# A nanobody against a Corynebacterium phosphopantetheine-binding protein

The site on this phosphopantetheine-binding protein from Corynebacterium posed a problem of mixed chemistry. Its helices displayed hydrophobic side chains beside loops rich in aspartate, so a binder had to cover nonpolar surface without depriving the neighboring charges of water or hydrogen-bonding partners. Structures and outcomes alike were computed, with nothing measured in a laboratory.

Target sequence: MTEENAVNNHTNEPQLTRESMKAGVGKIMNIPADQVEENESLVDQGLDSLRLVTLIEEWRTDGADIDFHAFLEADTLNEWYELLHI

Starting nanobody: QVQLQESGGGLVQAGGSLRLSCTASGRNFRVLLAGWFRQAPGKEREFVATVLFGTGITDYADSVKGRFTISRDNAKNTVYLQMNSLKPEDTAVYYCAAWIQDLNNPSRADWYWGQGTQVTVSS

Predicted starting complex, target first:
């Protein structure tokens, strides 16, 4: 079982990138992606709890292996990147 | 299986107060976020308030800010809604909802919903 997983590389398909995650946050907040601050609190930038859950569920449906507890404890996009090792 | 059980609804005069409670029960789960939604007859269900169970961060609909307070008790898997200064337009069925992680499969979480409790505010 573990050795079969060694054949699976990391995270190329389907997967999130810093660019796509930043764009996703911008889209759900109705702001341009380049106005999303990666080192500032997502909640302070206006990402309310329902939009947050919606975004995370969308990414999981796209195949991302997200630890929801860890993601909800994080405060910034950069922390999410670290949890995903990207 | 996880179940949500609500209590505390009822009839109250305008200006009055009610306190709703909702408890999650089951096995091998963690409540990540919980809150309240409401639906008046002929209208769509609308967001009222949520709280993140880990951090305690809250969100409120503009229509209830300053009048409603959401809180939680992590140890009891319970979320509360203290409703003050009630108005007739607060009349609705109030639904508890929680986003709950499966501890046997931690990358999975789903919404669970209560059956609703009626709140009626008379003028």
């Amino acid at each position: 079982m573990t050795e079969e997983n060694a054949v699976n590389n990391h995270t190329n398909e389907p997967q999130l990138t810093r660019e796509s995650m930043k764009a996703g946050v911008g889209k759900i907040m109705n702001i341009p992606a380049d106005q999303v601050e990666e080192n500032e609190s997502l909640v302070d930038q206006g990402l309310d709890s329902l939009r947050l859950v919606t975004l995370i569920e969308e990414w999981r449906t796209d195949g991302a292996d997200i630890d929801f507890h860890a993601f909800l404890e994080a405060d910034t996009l950069n922390e999410w990147y670290e949890l995903l090792h990207i | 299986q996880v179940q949500l059980q609500e209590s505390g609804g009822g009839l109250v005069q305008a200006g009055g107060s009610l306190r709703l409670s909702c408890t999650a029960s089951g096995r091998n789960f963690r409540v990540l976020l919980a809150g309240w939604f409401r639906q008046a007859p002929g209208k769509e269900r609308e967001f009222v308030a949520t709280v993140l169970f880990g951090t305690g961060i809250t969100d409120y609909a503009d229509s209830v800010k300053g009048r409603f307070t959401i809180s939680r008790d992590n140890a009891k898997n319970t979320v509360y809604l203290q409703m003050n200064s009630l108005k007739p337009e607060d009349t609705a069925v109030y639904y508890c909802a929680a986003w709950i992680q499966d501890l046997n499969n931690p990358s999975r979480a789903d919404w669970y919903w209560g059956q609703g409790t009626q709140v009626t505010v008379s003028s």

Numbering ran sequentially along each chain, without an antibody scheme. Each mutant was built on, and compared with, the best design so far, called the current lead.

## The surface around target Phe68

The L32D mutant was predicted to bind the target less avidly than the current lead, the starting nanobody. Binder Leu32, in CDR1, had rested against target Phe68, His69 and Leu72, whereas the mutant could not be placed reliably. Aspartate there probably had to shed water with little compensation.

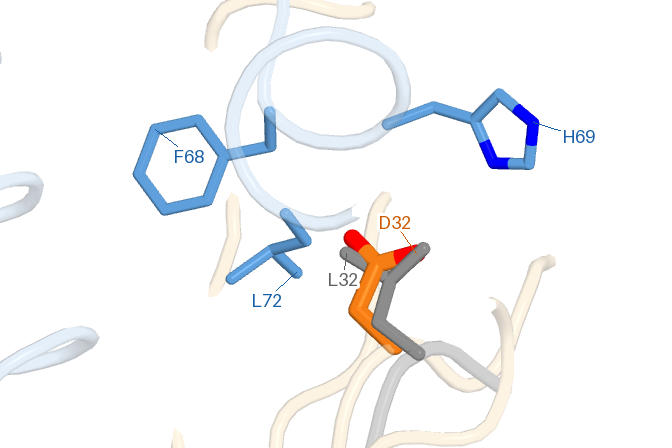
L32D is shown beside target Phe68, His69 and Leu72, with the old side chain gray, the new one orange and target residues blue. In every panel, a dashed line is a polar contact in that particular model; the discussion ignores those that don't recur across predictions.

All told, the R30L/W99I variant bound more weakly in the prediction. Arg30 in CDR1 had lain against target His69, while Trp99 in CDR3 had covered target Val53, Ile56, Glu57, Phe68 and Leu72 and hydrogen-bonded to Glu57. No dependable complex emerged. Losing the broad indole ring was a plausible cause, but the two mutations could not be separated.

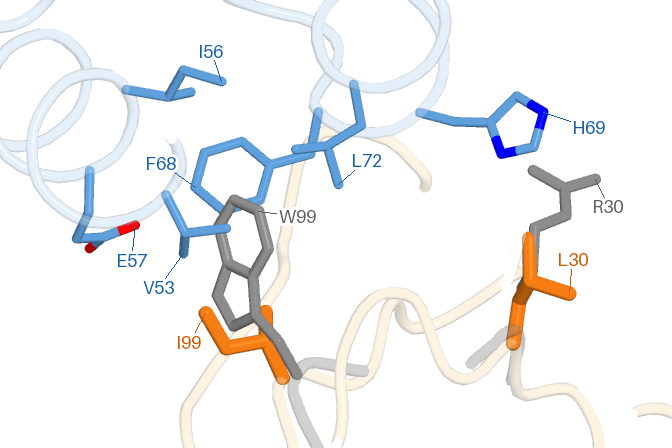
R30L/W99I is shown with target Val53, Ile56, Glu57, Phe68, His69 and Leu72.

L32V rendered the binder less potent in its predicted binding, and left its position on the target uncertain. Valine preserved the nonpolar character of binder Leu32 but was shorter and branched nearer the backbone. Spanning target Phe68, His69 and Leu72 apparently required reach as well as hydrophobicity.

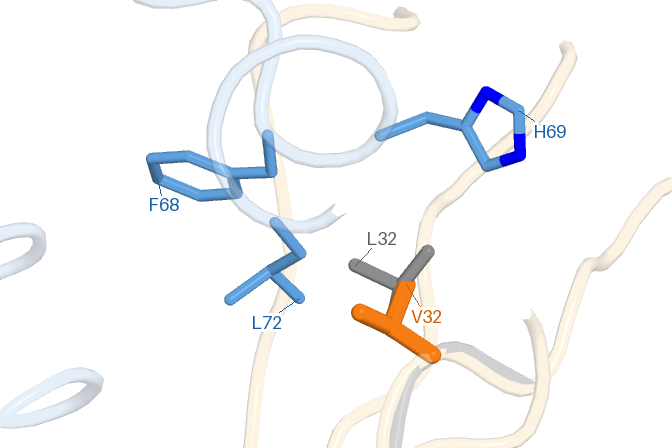
L32V is laid onto the earlier design's pose beside target Phe68, His69 and Leu72.

## The polar rim

The S107N variant was a keeper: it was predicted to bind far better and became the current lead. Asn107 in CDR3 hydrogen-bonded to target Asp65, as serine had, while a bond between binder Thr50 and target Ser49 disappeared. The longer amide may have met the acidic loop with better geometry, but the contacts did not explain so large a gain.

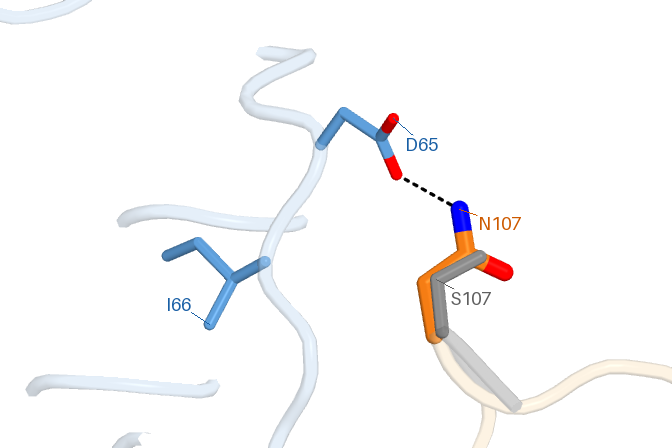
S107N is shown with target Asp65 and Ile66.

The R30S/T55L mutant was expected to bind far less avidly than the current lead. Binder Arg30 had touched target His69, and Thr55 in CDR2 had touched target Glu73, but the mutant found no convincing placement. Serine offered less reach, and leucine put hydrocarbon beside a carboxylate; either could have been responsible.

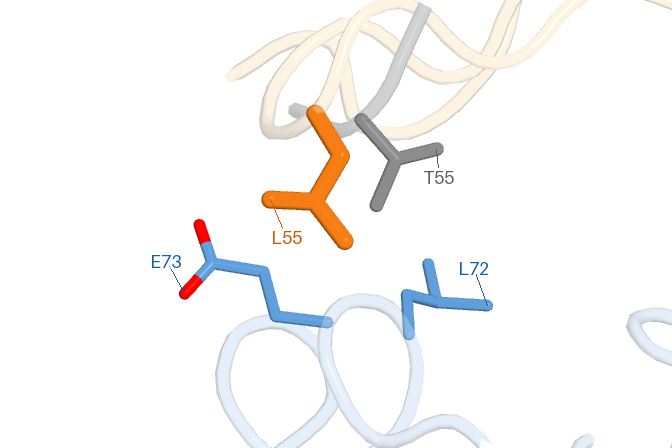
T55L is shown with target Leu72 and Glu73.

## The helical face

All told, the L33F variant bound much more weakly in the model. Leu33 in CDR1 had fitted against target Ser49, and phenylalanine yielded no trustworthy complex. A larger, rigid ring probably crowded this spot beside the helix.

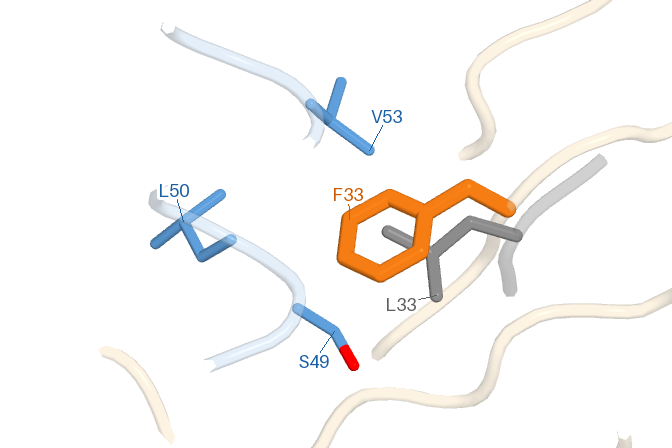
L33F is shown with target Ser49, Leu50 and Val53.

W99D rendered the binder far less potent in its computed binding, with no reliable docking arrangement. It removed the binder's indole from the surface around target Val53 and Phe68, along with its hydrogen bond to target Glu57. The replacement carboxylate would have covered little of that surface and probably repelled the glutamate.

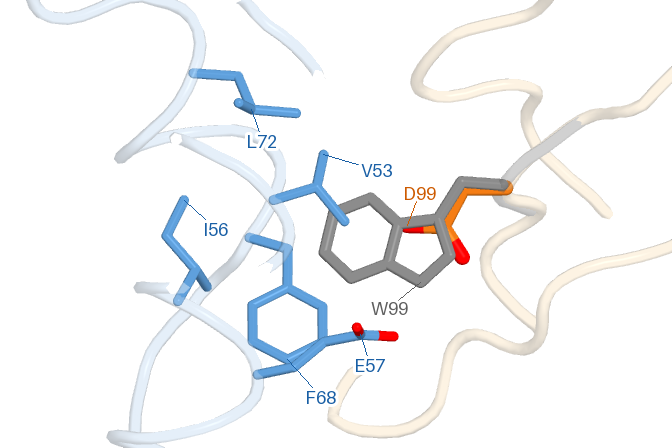
W99D is laid onto the earlier design's pose with target Val53, Ile56, Glu57, Phe68 and Leu72.

The Q101Y/A109I variant was dropped, its predicted binding being far worse. In CDR3, Gln101 had only grazed target Asp67, Phe68 and His69, and Ala109 had sat against target Phe68. The mutant docked differently, with Tyr101 on target Leu50 and Ile109 on target Val43 and Asp48. Added bulk at either position may have made the original arrangement untenable.

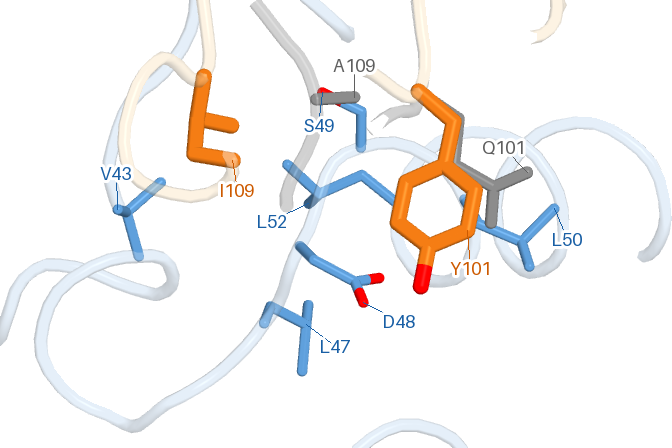
Q101Y/A109I is shown with the old binder laid onto the new pose, near target Val43, Asp48, Ser49 and Leu50.

The L32S mutant was predicted to bind far less avidly than the current lead, which carried S107N, and had no well-defined position on the target. Small, polar serine presumably left target Phe68, His69 and Leu72 poorly covered. Since it was neutral, the difficulty at binder position 32 went beyond charge.

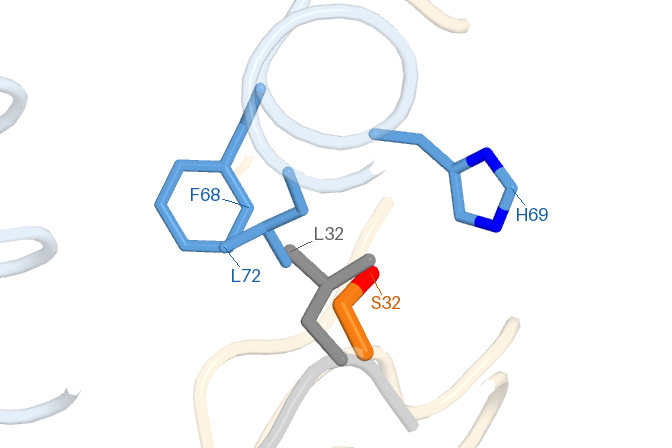
L32S is shown with target Phe68, His69 and Leu72.

## CDR3 along the acidic loop

All told, the W99F/R108D variant bound more strongly in the prediction and became the current lead. Binder Phe99 retained packing on target Val53 and Phe68, though it covered less than tryptophan and gave up the hydrogen bond to target Glu57. Binder Arg108 had brushed target Arg60 and Phe68; Asp108 brushed only Arg60. Elsewhere in CDR3, Gln101 gained a hydrogen bond to target Asp67, Pro106 settled against that same aspartate, and Asn107 against target Arg60.

A smaller aromatic ring may have let the loop seat differently, and the charge reversal may have eased repulsion from target Arg60. Neither mutation was tested alone, so the credit belonged to the pair.

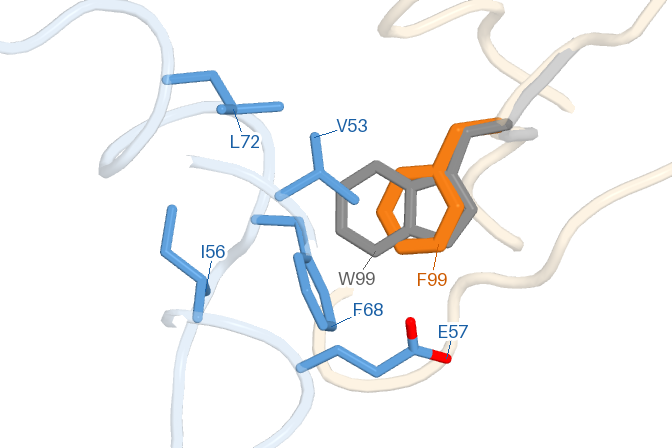
W99F is shown with target Val53, Ile56, Glu57, Phe68 and Leu72.

R30E/P106E rendered the binder much less potent in its modelled binding. Binder Glu30 kept the contact with target His69 and even added a hydrogen bond. However, binder Pro106 had lain against target Asp67 and shared a main-chain hydrogen bond with target Phe68, whereas Glu106 merely skimmed target Arg60. The binder's Gln101 bond to target Asp67 and its Asn107 packing on target Arg60 also vanished. Repulsion from the acidic loop was a reasonable explanation, although a contribution from R30E could not be excluded.

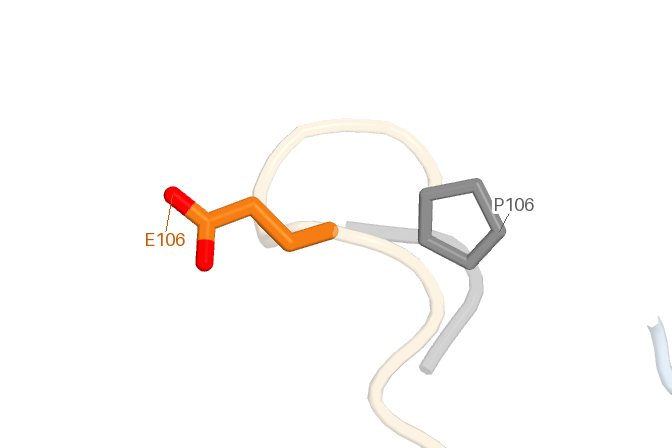
P106E is shown with the old binder laid onto the new pose, with no target residue close enough to be drawn.

## The CDR loops and their neighbors

The L52F/D59P variant was dropped, as it was expected to bind far worse. In CDR2, Leu52 had bridged target Ser49 and Leu72, but Phe52 touched only Leu72. Binder Asp59 had lain against target Asp48 and hydrogen-bonded to both the side chain and backbone of target Ser49; Pro59 touched target Val43 instead.

Binder Thr50 gained packing and a hydrogen bond at target Ser49, and binder Ile57 reached target Asp75. Yet binder Leu33 lost target Ser49, and binder Phe47 and Thr50 lost target Leu50. Proline could not replace the carboxylate's hydrogen bonds, which may have unseated this region, though the bulkier Phe52 could also have done so.

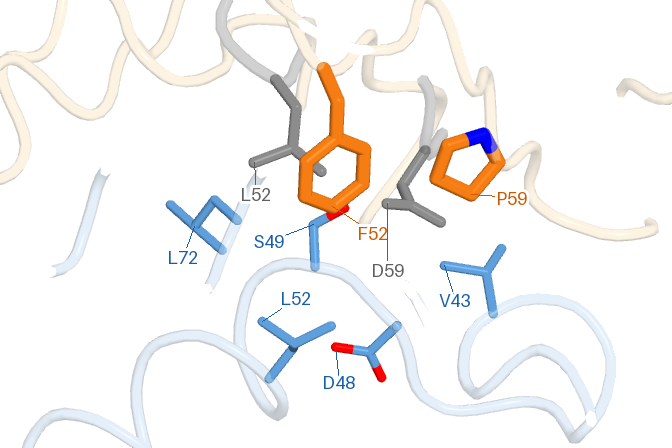
L52F/D59P is shown with target Val43, Asp48, Ser49, Leu52 and Leu72.

The L32R mutant was predicted to bind far less avidly than the current lead, and no credible complex formed. Arginine had ample length, but brought a strongly hydrated charge to the patch of target Phe68, His69 and Leu72. Together with the aspartate, valine and serine mutants, it suggested that binder position 32 needed both the shape and the nonpolar character of leucine.

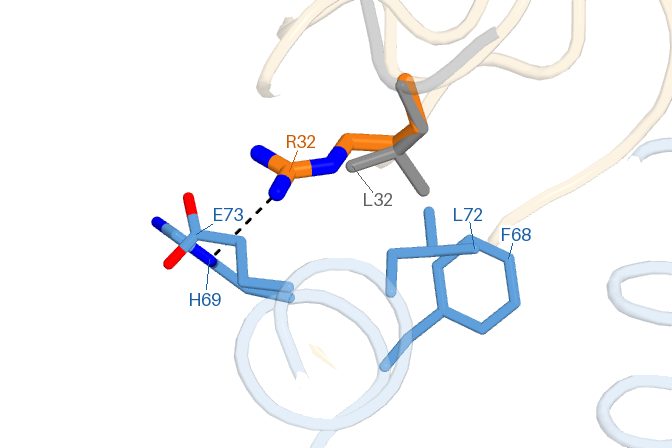
L32R is shown with target Phe68, His69, Leu72 and Glu73.

All told, the L103P variant bound more strongly in the computation and became the current lead. Neither leucine nor proline at this CDR3 position kept a steady contact with the target, but binder Asn107 gained a main-chain hydrogen bond with target Ile66. Proline restricts backbone rotation, so it may have acted indirectly by favoring a loop shape suited to that pairing.

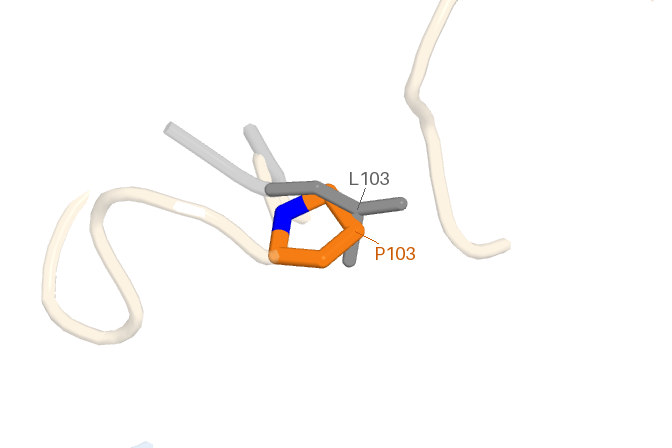
L103P is shown with no target residue close enough to be drawn.

T50L rendered the binder far less potent in its predicted binding. Thr50 in CDR2 had nestled against the target's Leu50, and the mutant could not be positioned with confidence. Although a second leucine looked chemically compatible, it probably overfilled a space where binder Phe37, Phe47 and Trp111 also converged.

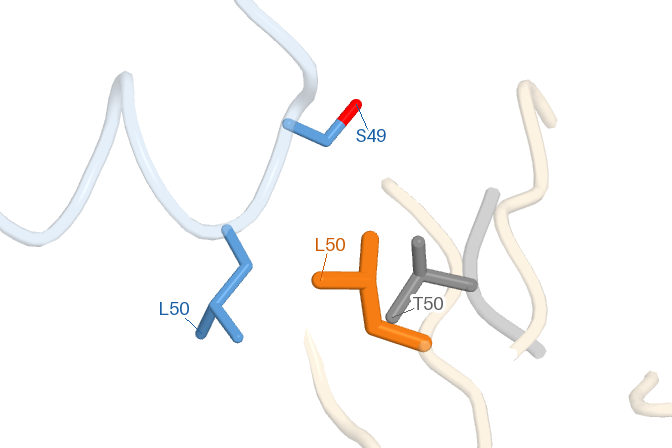
The binder mutation T50L is shown with target Ser49 and Leu50.

The P106L variant brought essentially no gain and no loss in predicted binding, and the current lead stayed unchanged. Like proline, binder Leu106 packed against target Asp67 and kept the main-chain hydrogen bond with target Phe68. The proline ring therefore seemed dispensable, provided that its replacement preserved these contacts.

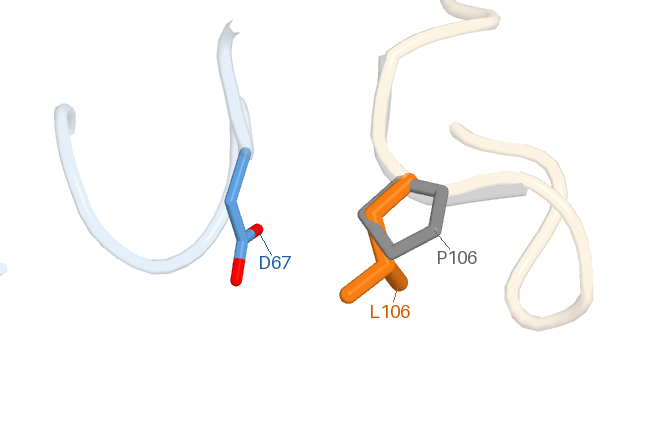
P106L is shown with target Asp67.

## The whole interface

The best design carried W99F/L103P/S107N/R108D, all in CDR3. It was predicted to bind far better than the starting nanobody, and its interface was modelled with confidence.

Final nanobody: QVQLQESGGGLVQAGGSLRLSCTASGRNFRVLLAGWFRQAPGKEREFVATVLFGTGITDYADSVKGRFTISRDNAKNTVYLQMNSLKPEDTAVYYCAAFIQDPNNPNDADWYWGQGTQVTVSS

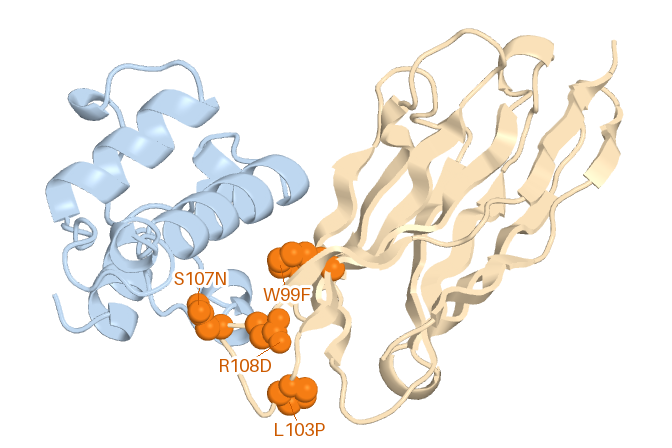
The whole final complex is shown with the target pale blue, the binder pale orange and the side chains that differ from the start as orange spheres.

The predictions favored closely fitted nonpolar side chains over the helices. On the binder, this meant leucine at 32 against target Phe68, His69 and Leu72, and an aromatic ring at 99 over target Val53 and Phe68. Binder Phe37, Phe47, Thr50 and Trp111 surrounded target Leu50, while binder Leu33 and the hydrogen-bonding Asp59 held target Ser49.

Along the acidic loop, they favored neutral hydrogen-bonding partners and backbone pairing. Binder Gln101 bonded to target Asp67, proline or leucine at 106 paired with the main chain of target Phe68, and Asn107 engaged target Arg60, Asp65 and Ile66, apparently helped by Pro103. Binder Asp110 formed a salt bridge with target Arg60, near which Asp108 was accepted alongside Phe99.

The predictions argued against shortening or charging binder position 32, placing an acid at 99, and adding bulk at 33 or 50. Less certainly, because these mutations came in pairs, they discouraged replacing Arg30 or Asp59, enlarging 52, 55, 101 or 109, and putting an acid at 106.